# Substitutions in a nanobody directed at a MoaD/ThiS family protein

The starting design is a 126-residue nanobody (VHH) modelled against a MoaD/ThiS family protein from Actinomycetota. Its CDR3 loop lies along a target strand, while CDR1 and CDR2 face a cluster of acidic residues. All structures, and all gains, losses and neutral effects described here, are computational estimates rather than measurements.

Target sequence: MIVKLRNPSRDVEVEGPALVSVVLEKLEINRESVLVIRNGEIIPNDTRLEDDDVIEIRPVISGGAFGPDPREASPHVGSEVPEP

Starting design: QVQLQESGGGLVQPGSSLRLSCAASGFTFDEYYMHWVRQAPGKGPEWVSIISKSGTATNYATSVKGRFSISRDNPSKTLYLQMNSLRPEDSAVYYCARRNGGGVAEIEDVGSFAYRGQGTQVTVSS

Co-folded model of the target and the binder:
């Protein structure tokens, strides 16, 4: 399968068939830090990928990935992420 | 013994098209991803394109995307590269190439190919 990565932008050839979770493990990617996309759709980690599949792995921008600042998805509680 | 033999190169004018062929033997052709790689004089090799085992998934170097089309015919064990809108910077020796299977490889890493043919020369000049 062809795997399109970001940061840095690069493409990787991975032998299939394999589960999404197995592919992420082979690439040493934390599955909680990324979204996996096939044909424009987010697919779950238990999806079986075939050799002909092309997937994209995008980082999840959350947990402080807001520009230089302050934010979060929930009610404002004491910070586990340093804010200036 | 793995053998790859490219053909179809030539001298053409800018804007022309060429179709390269690669005849494969000595291995189970449909069990391997196949690639095209090119090397211009005085430059390092450059990855051009990949095609999946069945031929349904493809990718291309940015410099050729939209102009080149990779295909394969598994019954005849033949790989193709259709090159359209050729430019002088496409001038190179073109190789078909195969990796050893079973791993993870960055697609553009030309140093990891296990086999390539002798190449076919493409020259684009006015």
């Amino acid at each position: 399968m062809i795997v399109k990565l970001r940061n840095p932008s690069r493409d990787v050839e991975v032998e299939g068939p394999a589960l999404v979770s197995v592919v992420l493990e082979k690439l040493e990617i934390n599955r909680e830090s990324v979204l996996v996309i096939r044909n424009g759709e987010i697919i779950p980690n238990d999806t079986r990928l075939e050799d002909d599949d092309v997937i994209e792995i995008r980082p999840v921008i959350s947990g402080g990935a807001f520009g230089p600042d302050p934010r979060e998805a929930s009610p404002h509680v004491g910070s586990e992420v340093p804010e200036p | 013994q793995v053998q790859l033999q490219e053909s179809g190169g030539g001298l053409v004018q800018p804007g022309s098209s060429l179709r390269l062929s690669c005849a494969a033997s000595g291995f189970t052709f449909d069990e391997y991803y196949m690639h095209w790689v090119r090397q211009a004089p005085g430059k390092g090799p450059e990855w051009v394109s990949i095609i999946s085992k069945s031929g349904t998934a493809t990718n291309y170097a940015t410099s050729v995307k939209g102009r080149f089309s990779i295909s394969r015919d598994n019954p005849s064990k033949t790989l193709y590269l259709q090159m359209n809108s050729l430019r002088p910077e496409d001038s190179a020796v073109y190789y078909c190439a195969r990796r050893n299977g079973g791993g993870v490889a960055e697609i553009e890493d030309v140093g990891s190919f296990a086999y390539r043919g002798q190449g076919t020369q493409v020259t684009v000049s006015s």

Numbering is sequential along each chain and follows no antibody scheme. Binder Ala105 and Ile107 pair backbone to backbone with target Glu13 and Asp11. Binder Tyr33, His35, Ile50 and Arg99 surround target Glu13, binder Lys53 forms salt bridges with target Glu15 and Asp51, and binder Ser52, Ser54 and Thr56 hydrogen-bond to target Asp52. Every substitution is in the binder.

Variant 1. This variant combines p.Tyr33Arg, p.His35Tyr and p.Gly101Arg. Tyr33 contacts target Met1, Glu13 and Asp51, His35 hydrogen-bonds to target Glu13, and Gly101 grazes target Glu15. The substitutions are predicted to leave the binder better able to bind, and all three are carried forward. Arg33 forms salt bridges with target Glu13, Glu15 and Asp51, Arg101 pairs with target Glu15, and Tyr35 keeps a hydrogen bond to target Glu13. Added positive charge probably suits this acidic patch, although no single substitution can be credited.

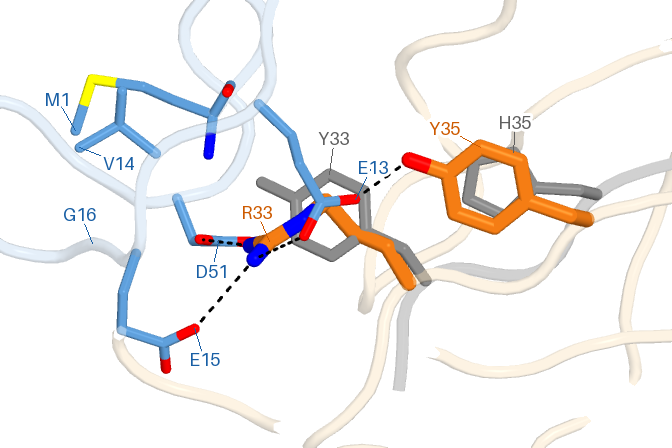
Close-up of p.Tyr33Arg and p.His35Tyr near target Glu13, Glu15 and Asp51, with old side chains gray, new ones orange and target residues blue. Here and below, any dashes link polar atoms that lie close in one sampled model; the description keeps to bonds found in a majority of the models.

Variant 2. The substitution p.Ile50Phe enlarges a CDR2 residue that rests against target Ile2. The predicted outcome is a loss of affinity relative to variant 1. Phe50 still meets target Ile2, but binder Glu106 and Ile107 lose their packing against target Val12, suggesting that the ring disturbs the seating of CDR3.

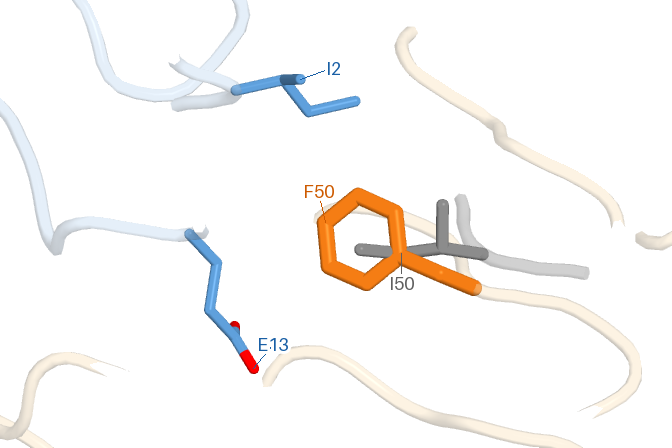
Close-up of p.Ile50Phe with target Ile2 and Glu13.

Variant 3. Here p.Lys53Glu accompanies p.Gly103Glu and p.Glu106Gln. Lys53 bridges target Glu15 and Asp51, Gly103 skims target residues 13 to 15, and Glu106 pairs with target Arg10. After these substitutions, the binder is expected to bind far more loosely than variant 1. It cannot be placed reliably on the target. Repulsion between the new glutamates and the acidic patch is a plausible cause.

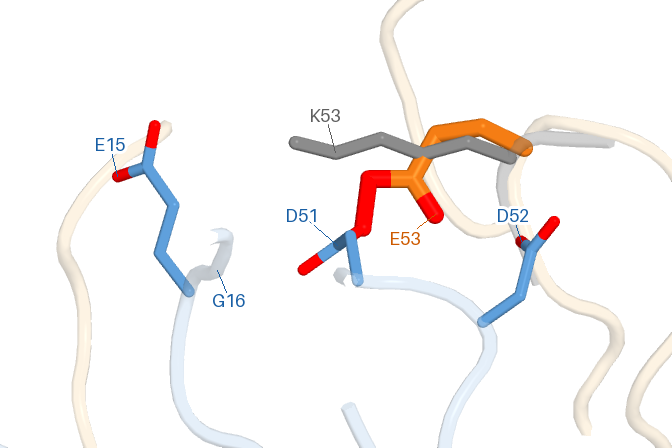
Close-up of p.Lys53Glu with target Glu15, Asp51 and Asp52.

Variant 4. The substitutions are p.Ile50Thr, p.Lys53His and p.Arg99Gly. Ile50 touches target Ile2, Lys53 pairs with target Glu15 and Asp51, and Arg99 pairs with target Glu13. We would expect binding to be far weaker than that of the best design so far. No dependable pose emerges, possibly because two positive charges facing the acidic patch are removed together.

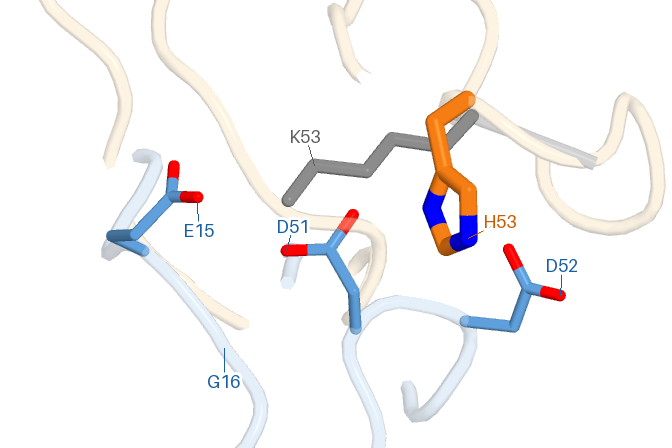
Close-up of p.Lys53His, laid onto the earlier design's pose, with target Glu15 and Asp51.

Variant 5. This variant pairs p.Lys53Arg, at the residue bridging target Glu15 and Asp51, with p.Gly111Asp, at a CDR3 position lacking persistent target contact. It is predicted to bind less tightly than variant 1. Arg53 keeps both salt bridges and Asp111 forms no lasting contact, so the contacts do not readily explain the decline. The extra negative charge may be unfavorable even at a distance.

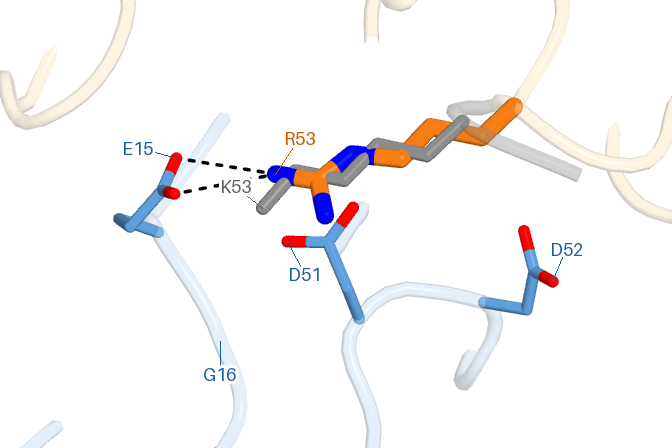
Close-up of p.Lys53Arg with target Glu15, Gly16, Asp51 and Asp52.

Variant 6. The substitutions are p.Arg33Ser, p.Tyr35His and p.Lys53Arg. Arg33 and Tyr35 both engage target Glu13, while Arg33 and Lys53 share target Glu15 and Asp51. The combination is computed to leave the binder less able to bind than variant 1. Ser33 and His35 hydrogen-bond to target Glu13, and Arg53 preserves the lysine's salt bridges. Losing the ionic contacts of Arg33 is the likely cost.

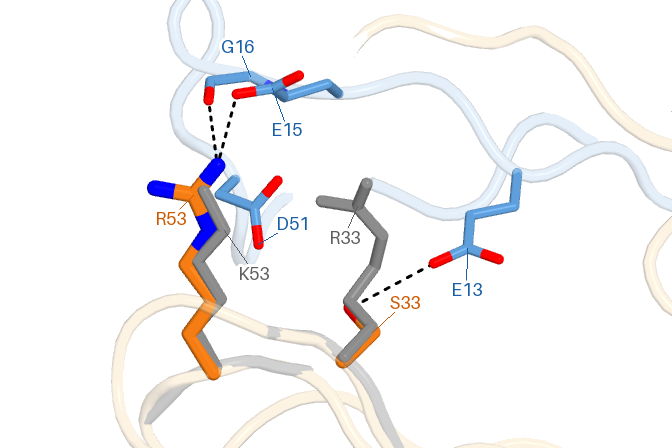
Close-up of p.Lys53Arg and p.Arg33Ser with target Glu13, Glu15 and Asp51, the old binder laid onto the new pose.

Variant 7. This variant has only p.Tyr35His and p.Lys53Arg. Tyr35 contacts target Glu13, and Lys53 reaches target Glu15, Gly16 and Asp51. The predicted outcome is a gain of affinity over variant 1, making this the best design so far. His35 hydrogen-bonds to target Glu13, against which binder Ile50 and Ile107 now pack, perhaps because histidine leaves more room. Arg53 keeps both salt bridges, and its backbone bonds to target Asp52. Variant 6 differs only at position 33, so the comparison favors arginine over serine there.

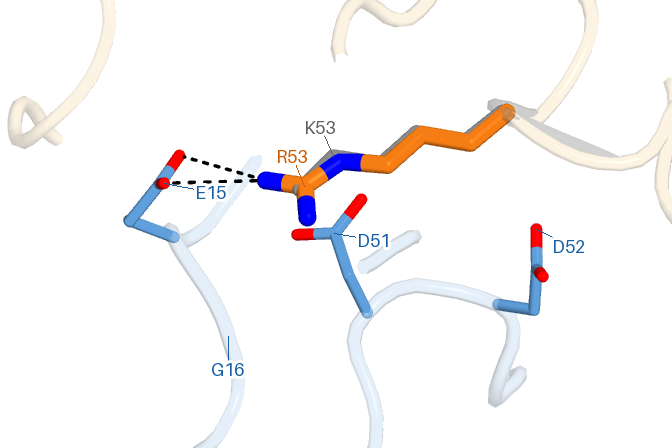
Close-up of p.Lys53Arg with target Glu15, Asp51 and Asp52, the old binder laid onto the new pose.

Variant 8. Here p.Arg33Tyr joins p.Val104Arg and p.Ile107His. Arg33 bridges target Glu13, Glu15 and Asp51, Val104 rests on target Val14, and Ile107 covers target Ile2 and residues 11 to 13. After these substitutions, modelled binding is looser than for variant 7. The binder shifts, Tyr33 offers hydrogen bonds in place of salt bridges, and Arg104 and His107 make only glancing contact. Lost charge pairing, nonpolar packing and backbone pairing with target Asp11 may all contribute.

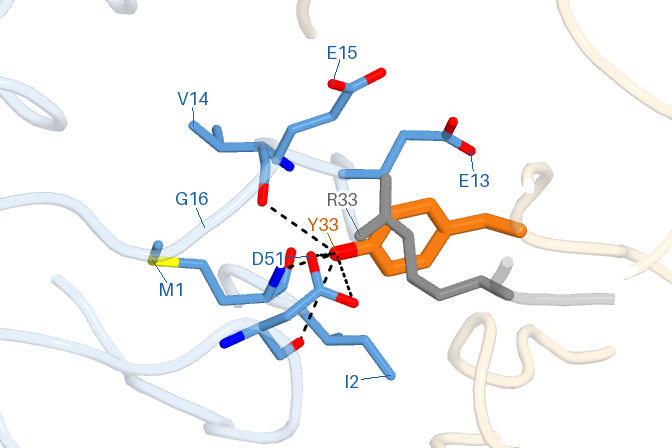
Close-up of p.Arg33Tyr with target Met1, Glu13, Glu15 and Asp51.

Variant 9. The substitutions are p.Ser52Arg, p.Arg53Lys and p.Ile107Phe. Ser52 hydrogen-bonds to target Asp52, Arg53 bridges target Glu15 and Asp51, and Ile107 lies along the target strand. We would expect far weaker binding than for variant 7. Lys53 and Phe107 retain their predecessors' contacts, while Arg52 lies against target Ile2 and Val54 and bonds to the backbone of target Asp52. These contacts do not explain so large a loss, although a charge beside nonpolar residues may be costly.

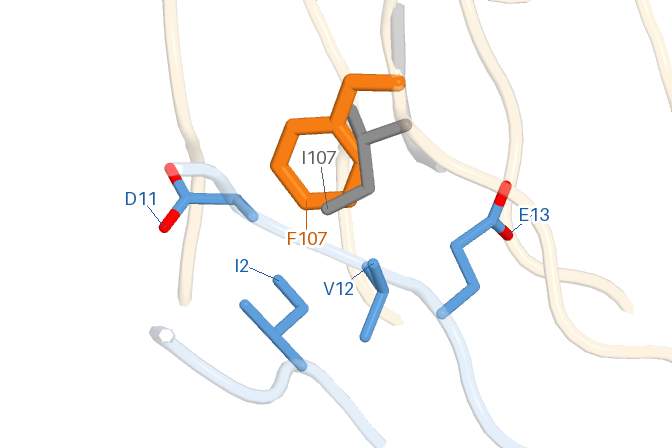
Close-up of p.Ile107Phe with target Ile2, Asp11, Val12 and Glu13.

Variant 10. This variant combines p.Ser52Arg, p.Arg53Gln and p.Val104Leu. Ser52 contacts target Asp52, Arg53 pairs with target Glu15 and Asp51, and Val104 touches target Val14. It is predicted to bind much less tightly than variant 7. Arg52 again meets target Ile2 and Val54, Leu104 moves to target Val12 and Leu27, and Gln53 hydrogen-bonds to target Asp51. Both salt bridges at position 53 disappear, as does that between binder Arg33 and target Glu15, which probably accounts for part of the loss.

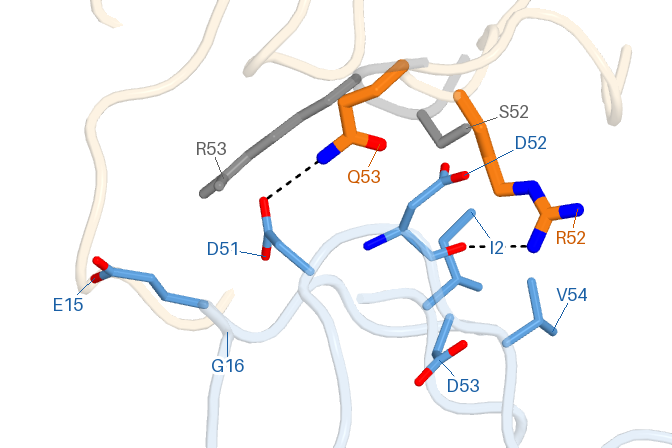
Close-up of p.Arg53Gln and p.Ser52Arg with target Ile2, Glu15, Asp51, Asp52 and Val54.

Variant 11. The substitution p.Ala105Tyr alters a CDR3 residue whose backbone pairs with that of target Glu13. It is predicted to leave the binder better able to bind than variant 7, and is carried forward. Tyr105 makes the same backbone hydrogen bond and gains no steady partner, so the contacts leave the improvement unexplained.

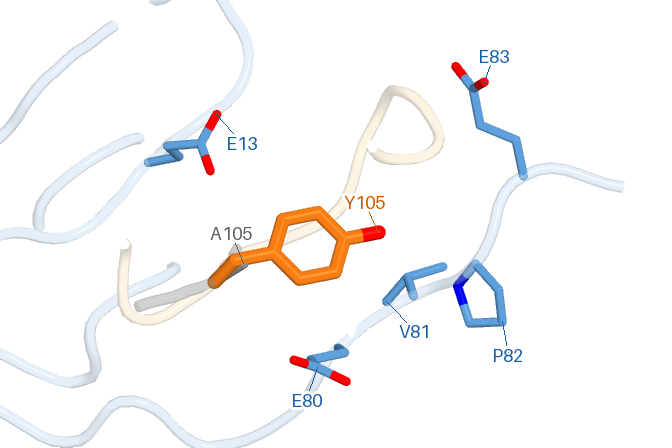
Close-up of p.Ala105Tyr with target Glu13 and Glu80 to Glu83.

Variant 12. The substitutions are p.Arg33Lys, p.Ile50Leu and p.Val104Tyr. Arg33 bridges target Glu13, Glu15 and Asp51, Ile50 touches target Ile2 and Glu13, and Val104 meets target Val14 and Lys26. The predicted outcome is a large loss of affinity relative to variant 11. Tyr104 gains contact with target Val12 and Leu27, but Leu50 loses target Glu13, and Lys33 forms a salt bridge only with target Asp51. Lysine's single amino group may be unable to span the carboxylates as arginine's broad guanidinium does.

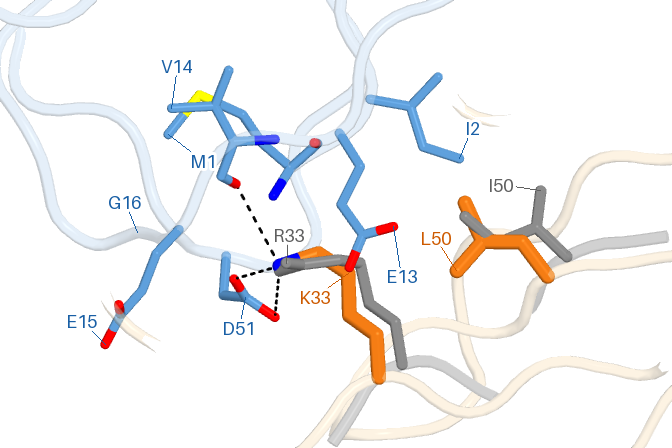
Close-up of p.Arg33Lys and p.Ile50Leu with target Ile2, Glu13, Glu15 and Asp51.

Variant 13. Within CDR3, p.Arg99Gly accompanies p.Asn100Gly and p.Gly102Tyr. Arg99 pairs with target Glu13, Asn100 has no regular target partner, and the Gly102 backbone bonds to target Glu15. After these substitutions, the binder is expected to bind far more loosely than variant 11. Its placement is uncertain, as in variant 4, which suggests the shared removal of Arg99 as a cause.

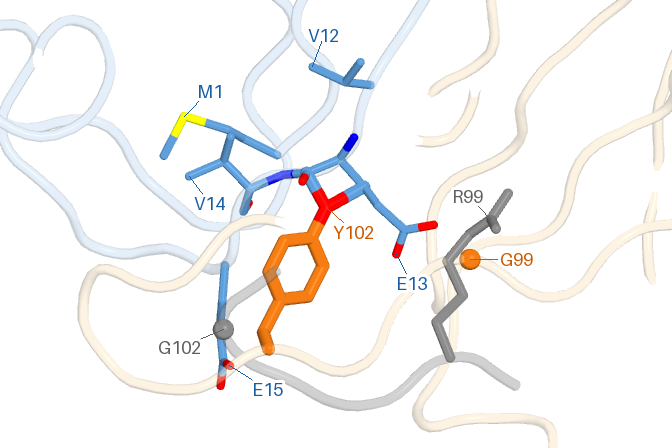
Close-up of p.Gly102Tyr and p.Arg99Gly with target Glu13, Val14 and Glu15.

Variant 14. This variant combines p.Ser52Leu and p.Tyr105Ser. Ser52 hydrogen-bonds to target Asp52, and Tyr105 pairs through its backbone with target Glu13. We would expect binding on par with variant 11, which remains the best design so far. Leu52 gives up the hydrogen bond but packs against target Ile2 and Asp52, while Ser105 preserves the backbone pairing. Both substitutions may be tolerated, or their effects may cancel.

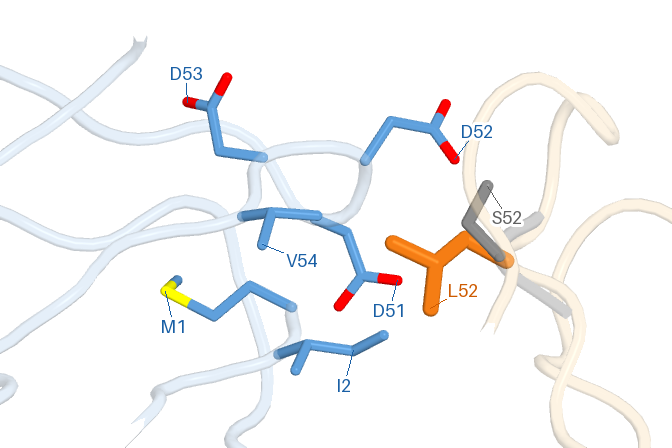
Close-up of p.Ser52Leu with target Ile2, Asp52 and Val54.

Variant 15. Here p.Arg99Tyr replaces a salt-bridge partner of target Glu13, and p.Asp109Asn alters a CDR3 residue without sustained target contact. The variant is predicted to bind much less tightly than variant 11. No reliable complex is obtained. Because Asp109 contributes no steady contact, losing Arg99 is the likelier cause, although that substitution is not tested alone.

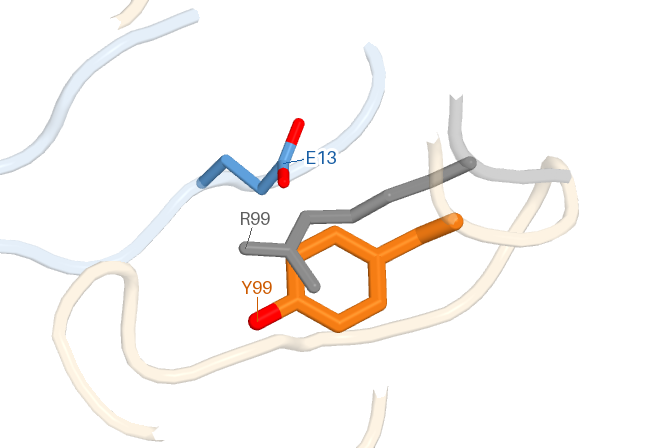
Close-up of p.Arg99Tyr with target Glu13.

Variant 16. The single substitution p.Arg53Gln replaces a residue that bridges target Glu15 and Asp51 and bonds through its backbone to target Asp52. It is computed to leave the binder far less able to bind than variant 11. Gln53 makes only a hydrogen bond to target Asp51, and binder Ser52 and Ser54 lose some of their contact with target Asp52. Positive charge here appears to anchor CDR2 in a way that a neutral amide cannot.

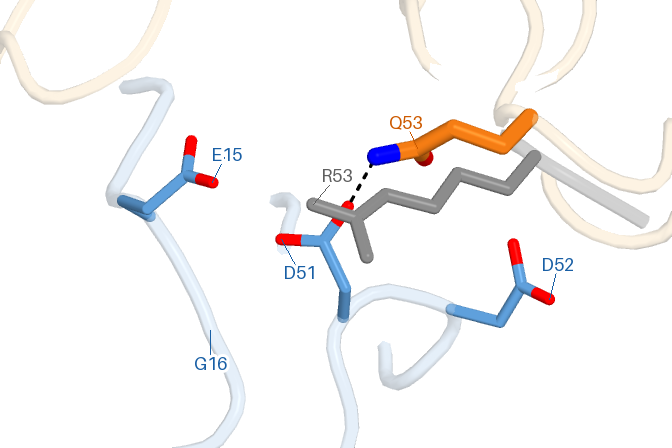
Close-up of p.Arg53Gln with target Glu15, Asp51 and Asp52.

Variant 17. The substitutions are p.Arg33Asn and p.Gly102Glu. Arg33 bridges target Glu13, Glu15 and Asp51, and the Gly102 backbone bonds to target Glu15. The predicted outcome is a large loss of affinity relative to variant 11. Asn33 reaches only target Glu13, while Glu102 brushes target Glu15, which also loses its salt bridge to binder Arg53. Removing a positive charge and adding a negative one probably undermines the match to the acidic patch.

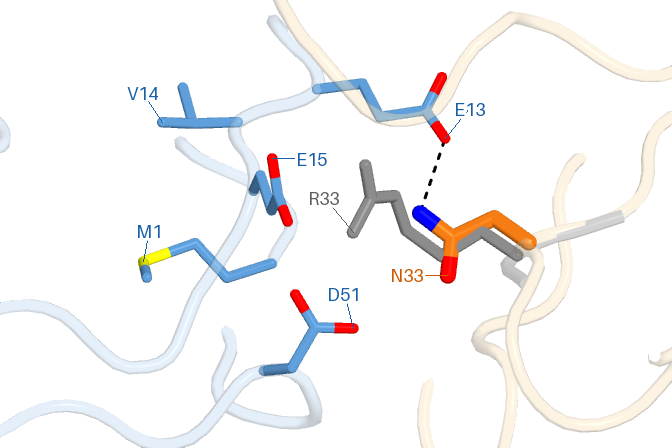
Close-up of p.Arg33Asn with target Glu13, Glu15 and Asp51.

The best design overall is variant 11, which carries p.Tyr33Arg, p.Lys53Arg, p.Gly101Arg and p.Ala105Tyr, with position 35 returned to histidine. It is predicted to bind far better than the starting design, and its interface is modelled with moderate confidence.

Final design: QVQLQESGGGLVQPGSSLRLSCAASGFTFDEYRMHWVRQAPGKGPEWVSIISRSGTATNYATSVKGRFSISRDNPSKTLYLQMNSLRPEDSAVYYCARRNRGGVYEIEDVGSFAYRGQGTQVTVSS

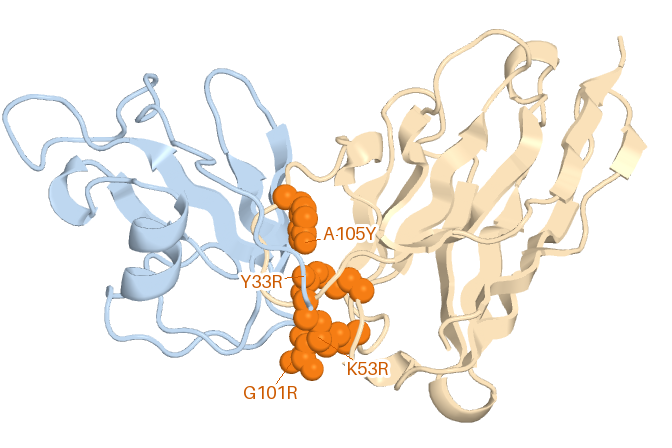
The whole final complex, with the target pale blue, the binder pale orange and side chains that differ from the start shown as orange spheres.

The predictions favor a binder that surrounds target Glu13, Glu15 and Asp51 with positive charge. Direct comparisons support arginine over serine at binder position 33 and over glutamine at 53, where lysine also forms the salt bridges. Every variant lacking Arg99 fares far worse, and Arg101 adds a bridge to target Glu15, although neither effect is isolated.

Around this core, the favored binder keeps His35 bonded to target Glu13, serines at 52 and 54 beside target Asp52, and aliphatic side chains at 50, 104 and 107. Its backbone at 105 and 107 pairs with the target strand, with tyrosine preferred to alanine at 105. The predictions argue against removing the central positive charges or placing phenylalanine at 50. On the less certain evidence of combined substitutions, they also disfavor lysine at 33, arginine at 52 and additional acidic residues in CDR3.